# Reading substitutions in a minibinder against a Bacteroidota VOC domain protein

The target is a VOC domain-containing protein from Bacteroidota, or possibly one domain of it.

Target sequence: MFHIAFPILNLKETIKFYTKVLNATIGRSSSNWADFNLYGNQITVQVAGNFRKKTPVLGKEGVPLSHFGIVLELSEWHKTKQQMIANNIPFLVHPRIVFEGEVGEQHTFFVEDPNGYSIEFKGFKSLDKVFQSK

Starting binder: SLSDEELAQLHLAEMTEYVRRARANGEHEISVEDLALIADVIFDDAPPDVARRGFALFLAAYRRHGGDPDRIRAALQQ

Backbone model:
Amino acid sequence: MFHIAFPILNLKETIKFYTKVLNATIGRSSSNWADFNLYGNQITVQVAGNFRKKTPVLGKEGVPLSHFGIVLELSEWHKTKQQMIANNIPFLVHPRIVFEGEVGEQHTFFVEDPNGYSIEFKGFKSLDKVFQSK
Amino acid sequence: SLSDEELAQLHLAEMTEYVRRARANGEHEISVEDLALIADVIFDDAPPDVARRGFALFLAAYRRHGGDPDRIRAALQQ
Repeated sequence: MFHIAFPILNLKETIKFYTKVLNATIGRSSSNWADFNLYGNQITVQVAGNFRKKTPVLGKEGVPLSHFGIVLELSEWHKTKQQMIANNIPFLVHPRIVFEGEVGEQHTFFVEDPNGYSIEFKGFKSLDKVFQSK
Repeated sequence: SLSDEELAQLHLAEMTEYVRRARANGEHEISVEDLALIADVIFDDAPPDVARRGFALFLAAYRRHGGDPDRIRAALQQ
């Protein structure tokens, strides 16, 4: 289980995105913060005024340098991809296969949350391969 | 476009699926406050009277069936 916390602009919009679009559930909450259970990981968000950092991108694919993500079995990755489409969420980086046919083959896409944070979803045919080097 | 009744049924199904996800995540007891917060998010596009009645129906079904999403779904489809 992993934990991350970050500041946000608007609690209601963040809850809407994380629960309706990302399928998270709320653990604990208050008027200006909430804990999400996102695929078994704890995400804590807290309203902290008007701030936003634009994440630098890498290469012509535009991969955000600063992001967090969820690693899924491929079937769940496809379901999450379809959830983004069903909710009309534009892809920050479009669904694609990287390292196709090689060790480390994975499916990936990025979306942006309402606060400007970049979120990656990785899909592996088997979770045994997540740390495979050879 | 969806009628008020059709919109309410869609959102009641969304509420039920939220409860299913929460239970799968080990969250078997969801407070009234948390259910109200989720209902506010889910019914955001509905007229206020539709949202109030929808949440009241959902909460009654939730309490009656001990938060069991299959029983809640069945009760709300009547």

The structures and binding effects described here are all computed, so treat them as plausible estimates rather than measurements.

## Round 1: Y18Q and D40Y

Y18Q in the binder's first helix and D40Y in its second are together expected to hurt relative to the starting design. That design remains the reference, meaning the best so far, on which each new variant is built.

Binder Tyr18 rests against target Thr19 and Thr25 and hydrogen bonds to the backbone of target Ile26, while binder Asp40 forms a salt bridge with target Lys12. The variant cannot be placed reliably on the target. Losing the ring, the charge pair or both could be responsible.

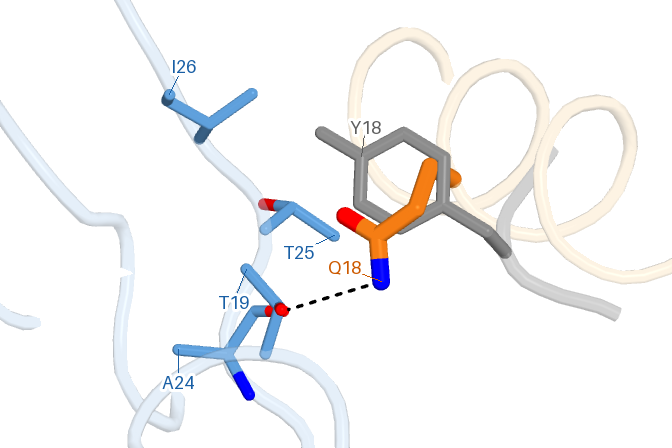
Y18Q, with the old side chain in gray, the new one in orange, and target Thr19, Ala24, Thr25 and Ile26 in blue. Each close-up shows one of several predicted models, with close polar atoms joined by dashes; only those that persist from model to model count as bonds in the text.

## Round 2: R21L and L37S

Combining R21L with L37S is predicted to destabilize the complex, so neither is kept.

From the first helix, binder Arg21 hydrogen bonds to the target backbone at Thr19 and Asn23. From the second, binder Leu37 covers target Ile15 and Ile26. A leucine side chain cannot donate hydrogen bonds, and serine is too small and polar to cover isoleucines well. Either could matter, but the variant's binding geometry is uncertain.

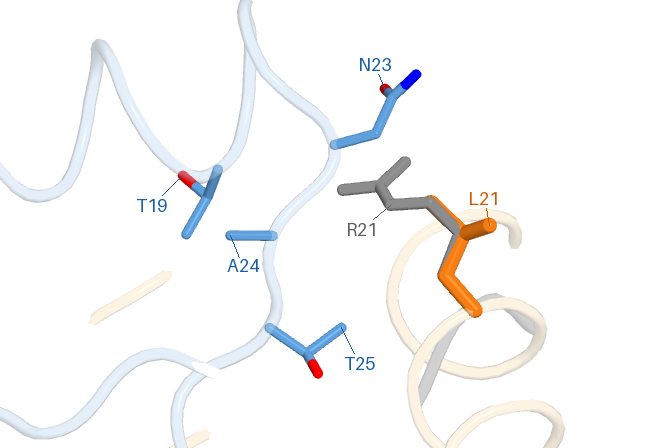
R21L, overlaid on the reference pose, near target Thr19, Asn23 and Thr25.

## Round 3: Y18V and A22D

The first-helix substitutions Y18V and A22D are expected to hurt, and the reference stands.

Binder Tyr18 and Ala22 both lie against Thr25 on a target strand. No dependable arrangement emerges for the variant. Valine lacks tyrosine's reach and hydroxyl, and aspartate puts a charge where a methyl group fitted, so both plausibly suit this surface poorly.

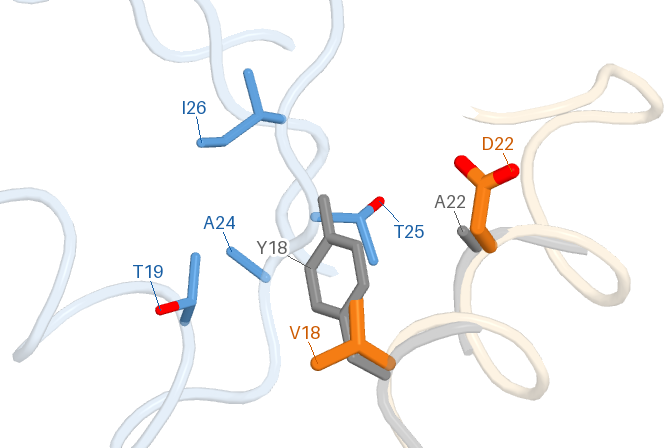
Y18V and A22D, superimposed on the reference pose, beside target Thr19, Thr25 and Ile26.

## Round 4: E27Q

E27Q, in the loop after the binder's first helix, is predicted to stabilize the complex greatly. This variant becomes the reference.

Binder Glu27 only grazes target Thr25, Ile26, Gly27 and Asn37. Gln27 hydrogen bonds to target Thr25 and the backbone of Ile26. The side chains are nearly the same size, but the amide can donate hydrogen bonds as well as accept them, and it is easier to remove from water than a carboxylate. That probably makes it a better partner for this strand.

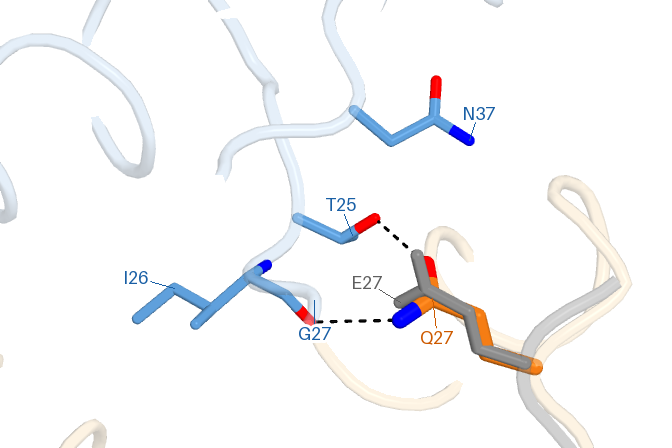
E27Q with target Thr25, Ile26, Gly27 and Asn37.

## Round 5: Y18M and A22T

Y18M with A22T is expected to hurt badly, and both are dropped.

In the reference, binder Tyr18 and Ala22 still meet target Thr25, and the tyrosine still bonds to the Ile26 backbone. The variant has no trustworthy placement. Methionine is hydrophobic but has no hydroxyl, and branched threonine may crowd the space that alanine fills.

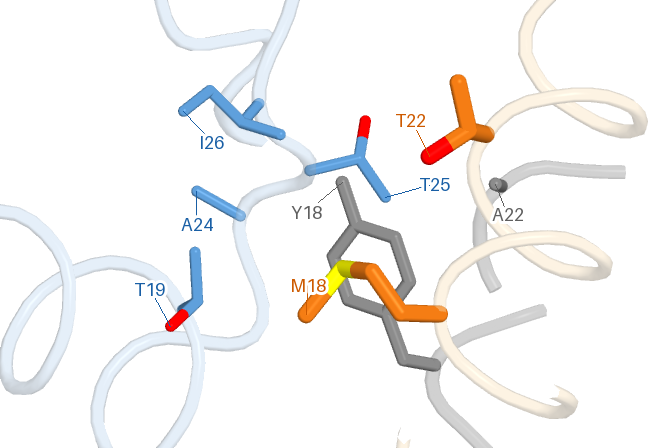
Y18M and A22T near target Thr19, Thr25 and Ile26.

## Round 6: L10E

The prediction for L10E, in the first helix, is a less stable complex, so the binder keeps Leu10.

Neither side chain makes lasting contact with the target, so the contacts do not explain the result. An effect on the binder's own fold is one possibility.

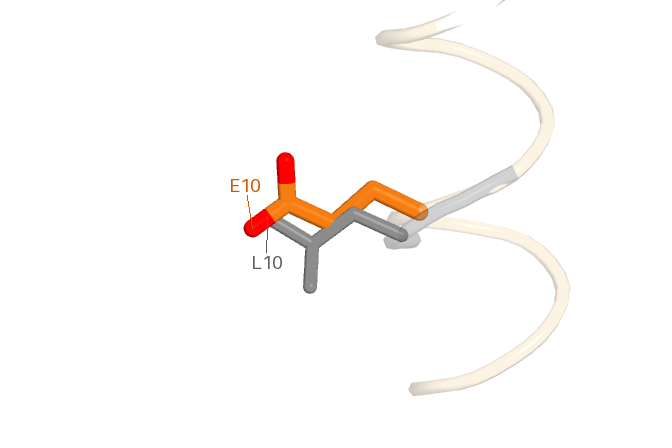
L10E, with no target residue near enough to draw.

## Round 7: I38D

I38D, in the second helix, is predicted to destabilize the complex severely and is discarded.

Binder Ile38 sits against target Ile26, and with aspartate there, the binding mode becomes unclear. The likely problem is that a nonpolar contact gives way to a charge facing a hydrophobic side chain.

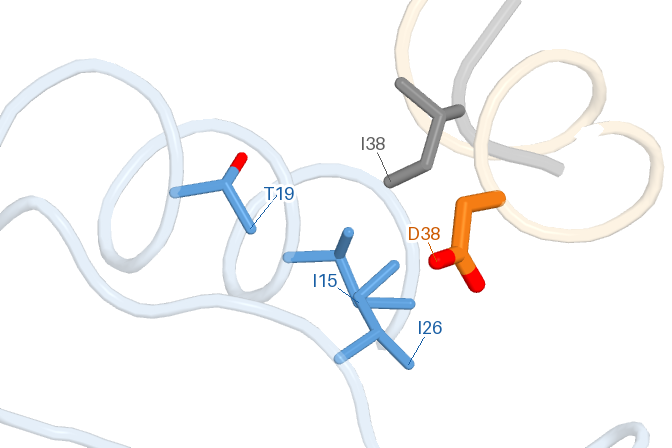
I38D beside target Ile15, Thr19 and Ile26.

## Round 8: I38L

At the same position, I38L is expected to hurt, so Ile38 stays.

Binder Leu38 has no consistent contact with the target, and its neighbor Leu37 also loses touch with target Ile26. Binder Tyr18 picks up target Thr19, which apparently does not compensate. Leucine and isoleucine differ only in branching, which suggests that shape matters here along with hydrophobicity.

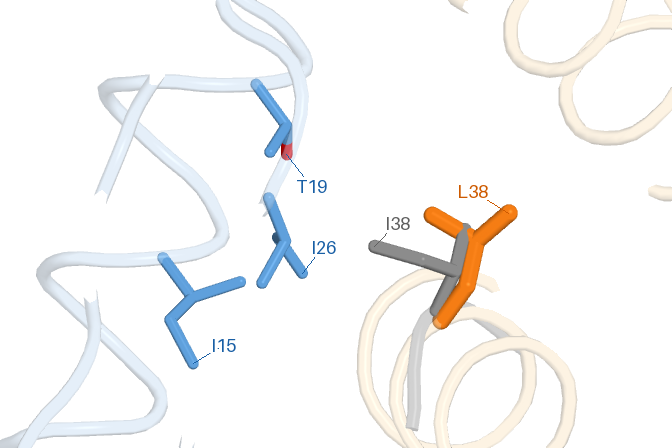
I38L beside target Ile15, Thr19 and Ile26.

## Round 9: N25F and L37R

N25F, late in the first helix, and L37R are together predicted to destabilize the complex strongly. The reference is unchanged.

Binder Asn25 hydrogen bonds to target Thr25 and touches Asn37. Phe25 gives up that bond and lies against target Thr25, Asn37 and Tyr39. Binder Arg37 retains leucine's contacts with target Ile15 and Ile26 and adds a hydrogen bond to the Ser30 backbone. New contacts thus need not mean a better design. The lost bond or a charge beside the isoleucines may outweigh them, though the substitutions cannot be judged separately.

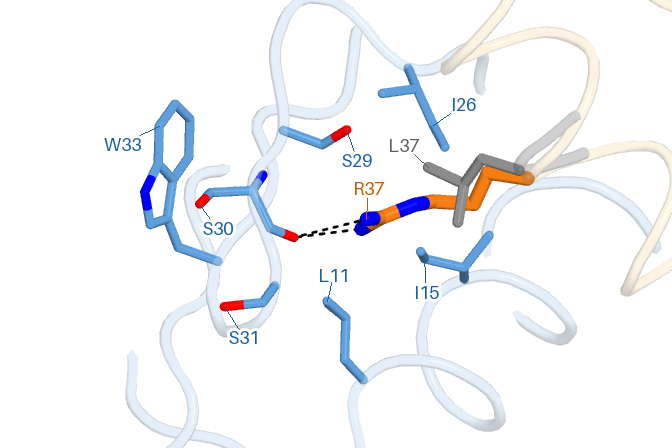
L37R among target residues including Ile15, Ile26, Ser30 and Trp33.

## Round 10: R21Y

R21Y is expected to hurt a great deal and is not carried forward.

Binder Arg21 leans on target Asn23 and bonds to the backbone at Thr19 and Asn23. The tyrosine variant finds no convincing position on the target. A rigid ring with a single hydroxyl probably cannot reproduce what a flexible guanidinium-tipped chain does here.

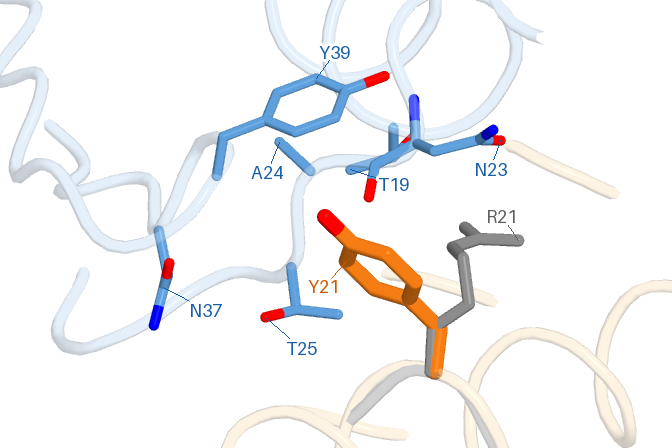
R21Y, overlaid on the reference pose, with target residues including Thr19, Asn23 and Tyr39.

## Round 11: R21L

On its own, R21L is predicted to destabilize the complex sharply, so Arg21 is retained.

Binder Leu21 touches target Asn23 and Thr25, and the backbone of binder Asp40 gains a hydrogen bond to target Lys12. However, arginine's bonds to the target backbone are gone. This suggests that position 21 needs hydrogen bond donors, and that nonpolar contact is a poor replacement.

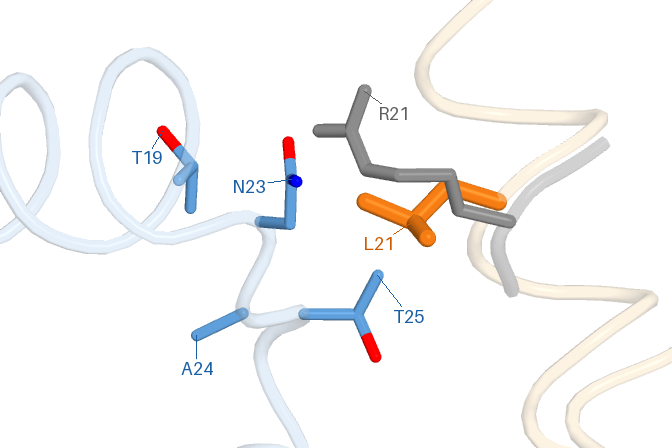
R21L near target Thr19, Asn23, Ala24 and Thr25.

## Round 12: Y18K and L37R

Pairing Y18K with L37R is expected to hurt substantially, and neither is adopted.

The substitutions replace binder Tyr18, on target Thr25 and Ile26, and binder Leu37, on target Ile15 and Ile26, with flexible cations. Where this variant would sit is unresolved. These uncharged surfaces probably offer little to offset burying a charge, although L37R is not tested alone here or in round 9.

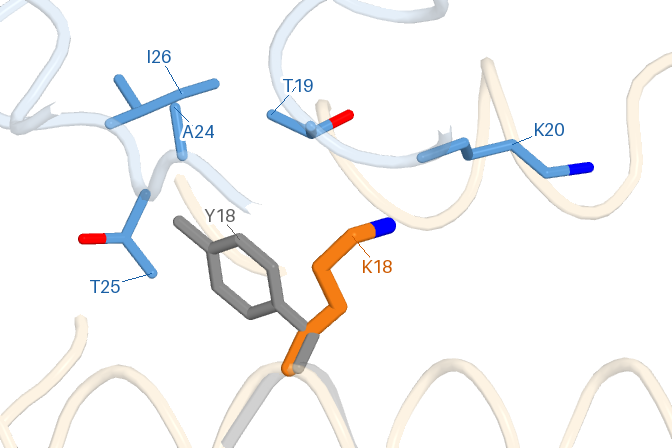
Y18K, superimposed on the reference pose, near target Thr19, Lys20, Thr25 and Ile26.

## Round 13: E5P

E5P, early in the first helix, is predicted to destabilize the complex and is set aside.

Binder position 5 has no persistent target contact with either residue, so the interface offers no explanation. Proline lacks a backbone NH and might disturb the helix.

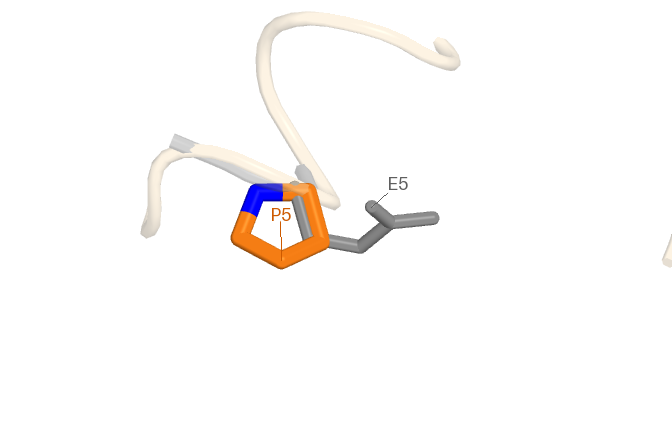
E5P, with no target residue within drawing range.

## Round 14: H28P and D34N

H28P in the loop and D34N in the second helix are together expected to help greatly. Both join E27Q in the new reference.

Binder Asp34 only brushes target Gly27 and Ser29. Asn34 settles against target Ile26 and hydrogen bonds to Ser29 and the Gly27 backbone. Elsewhere, binder Arg21 gains contact with target Thr25, binder Gln27 bonds to target Asn37, and binder Ile38 reaches target Thr19, while binder Asn25 loses its contact with Asn37.

As in round 4, an amide seems to suit the strand better than an acid. Binder position 28 makes no steady contact before or after, but proline could stiffen the loop, so the gain belongs to the pair.

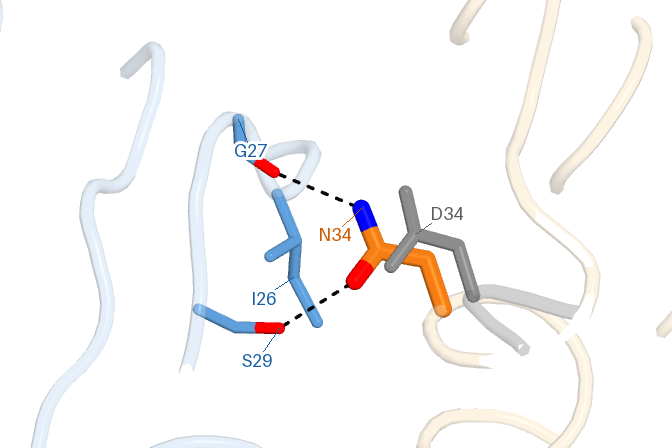
D34N with target Ile26, Gly27 and Ser29.

## Round 15: L37V

L37V is predicted to leave stability about the same, and the reference keeps Leu37.

Either side chain contacts target Ile15, although binder Ile38 loses target Thr19 in the variant. Position 37 appears to tolerate a smaller hydrophobic residue.

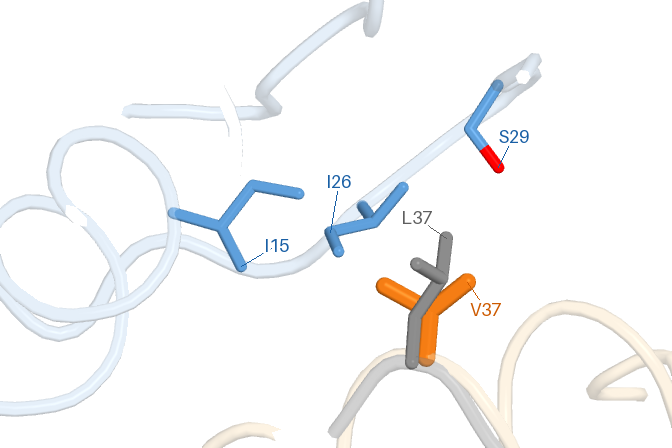
L37V near target Ile15, Ile26 and Ser29.

## Round 16: R21K and Q27E

R21K together with the reversion Q27E is expected to hurt, so the reference holds.

Binder Lys21 keeps the bond to the target Thr19 backbone and still contacts Asn23, but it bonds to that residue's side chain instead of its backbone and no longer touches Thr25. Binder Glu27 bonds to target Thr25 and Asn37 but loses the Ile26 backbone. Binder Asn34 picks up a bond to that backbone, while binder Ile38 loses target Thr19. Round 4 makes the returning acid a reasonable suspect, though lysine may contribute.

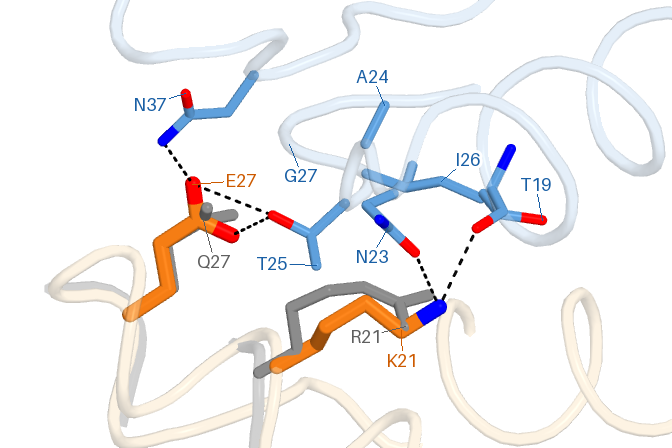
R21K and Q27E with target residues including Thr19, Asn23, Thr25, Ile26 and Asn37.

## The resulting design and what the target wants

The best design comes from round 14. It carries E27Q, H28P and D34N, has a confidently modelled interface, and is predicted to form a far more stable complex than the starting binder.

Final binder: SLSDEELAQLHLAEMTEYVRRARANGQPEISVENLALIADVIFDDAPPDVARRGFALFLAAYRRHGGDPDRIRAALQQ

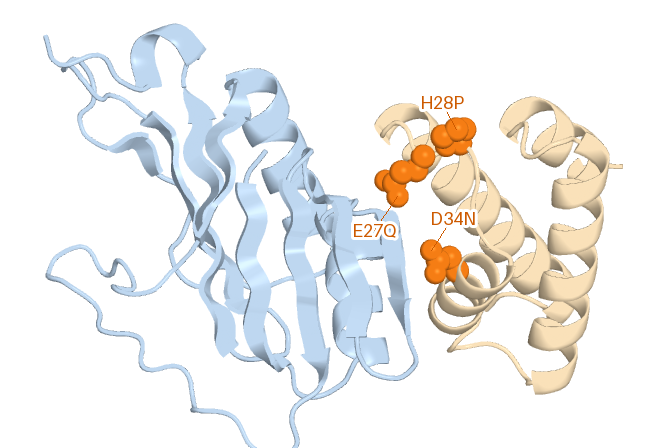
The whole final complex, with the target in pale blue, the binder in pale orange and side chains that differ from the start as orange spheres.

The predictions favor neutral hydrogen bonding groups along the target strand around Thr25, Ile26, Gly27 and Ser29. The binder supplies amides at Asn25, Gln27 and Asn34, a ring and hydroxyl at Tyr18, and a small side chain at Ala22. Arginine is preferred at binder position 21, where it reaches the target backbone at Thr19 and Asn23.

Target Ile15 and Ile26 favor aliphatic partners: isoleucine at binder position 38, and leucine or valine at 37. Binder Val41 also contacts target Ile15 and Lys16, and binder Asp40 and Asp44 pair with target Lys12, although Asp44 lies near the like charge of target Glu13. No round isolates those three binder positions.

The predictions argue against acids at binder positions 27 and 38, and probably 34, and against trading Arg21 for leucine or tyrosine. With less certainty, because the evidence comes from paired substitutions, they also discourage replacing Tyr18, enlarging Ala22, or putting a polar or charged residue at binder position 37.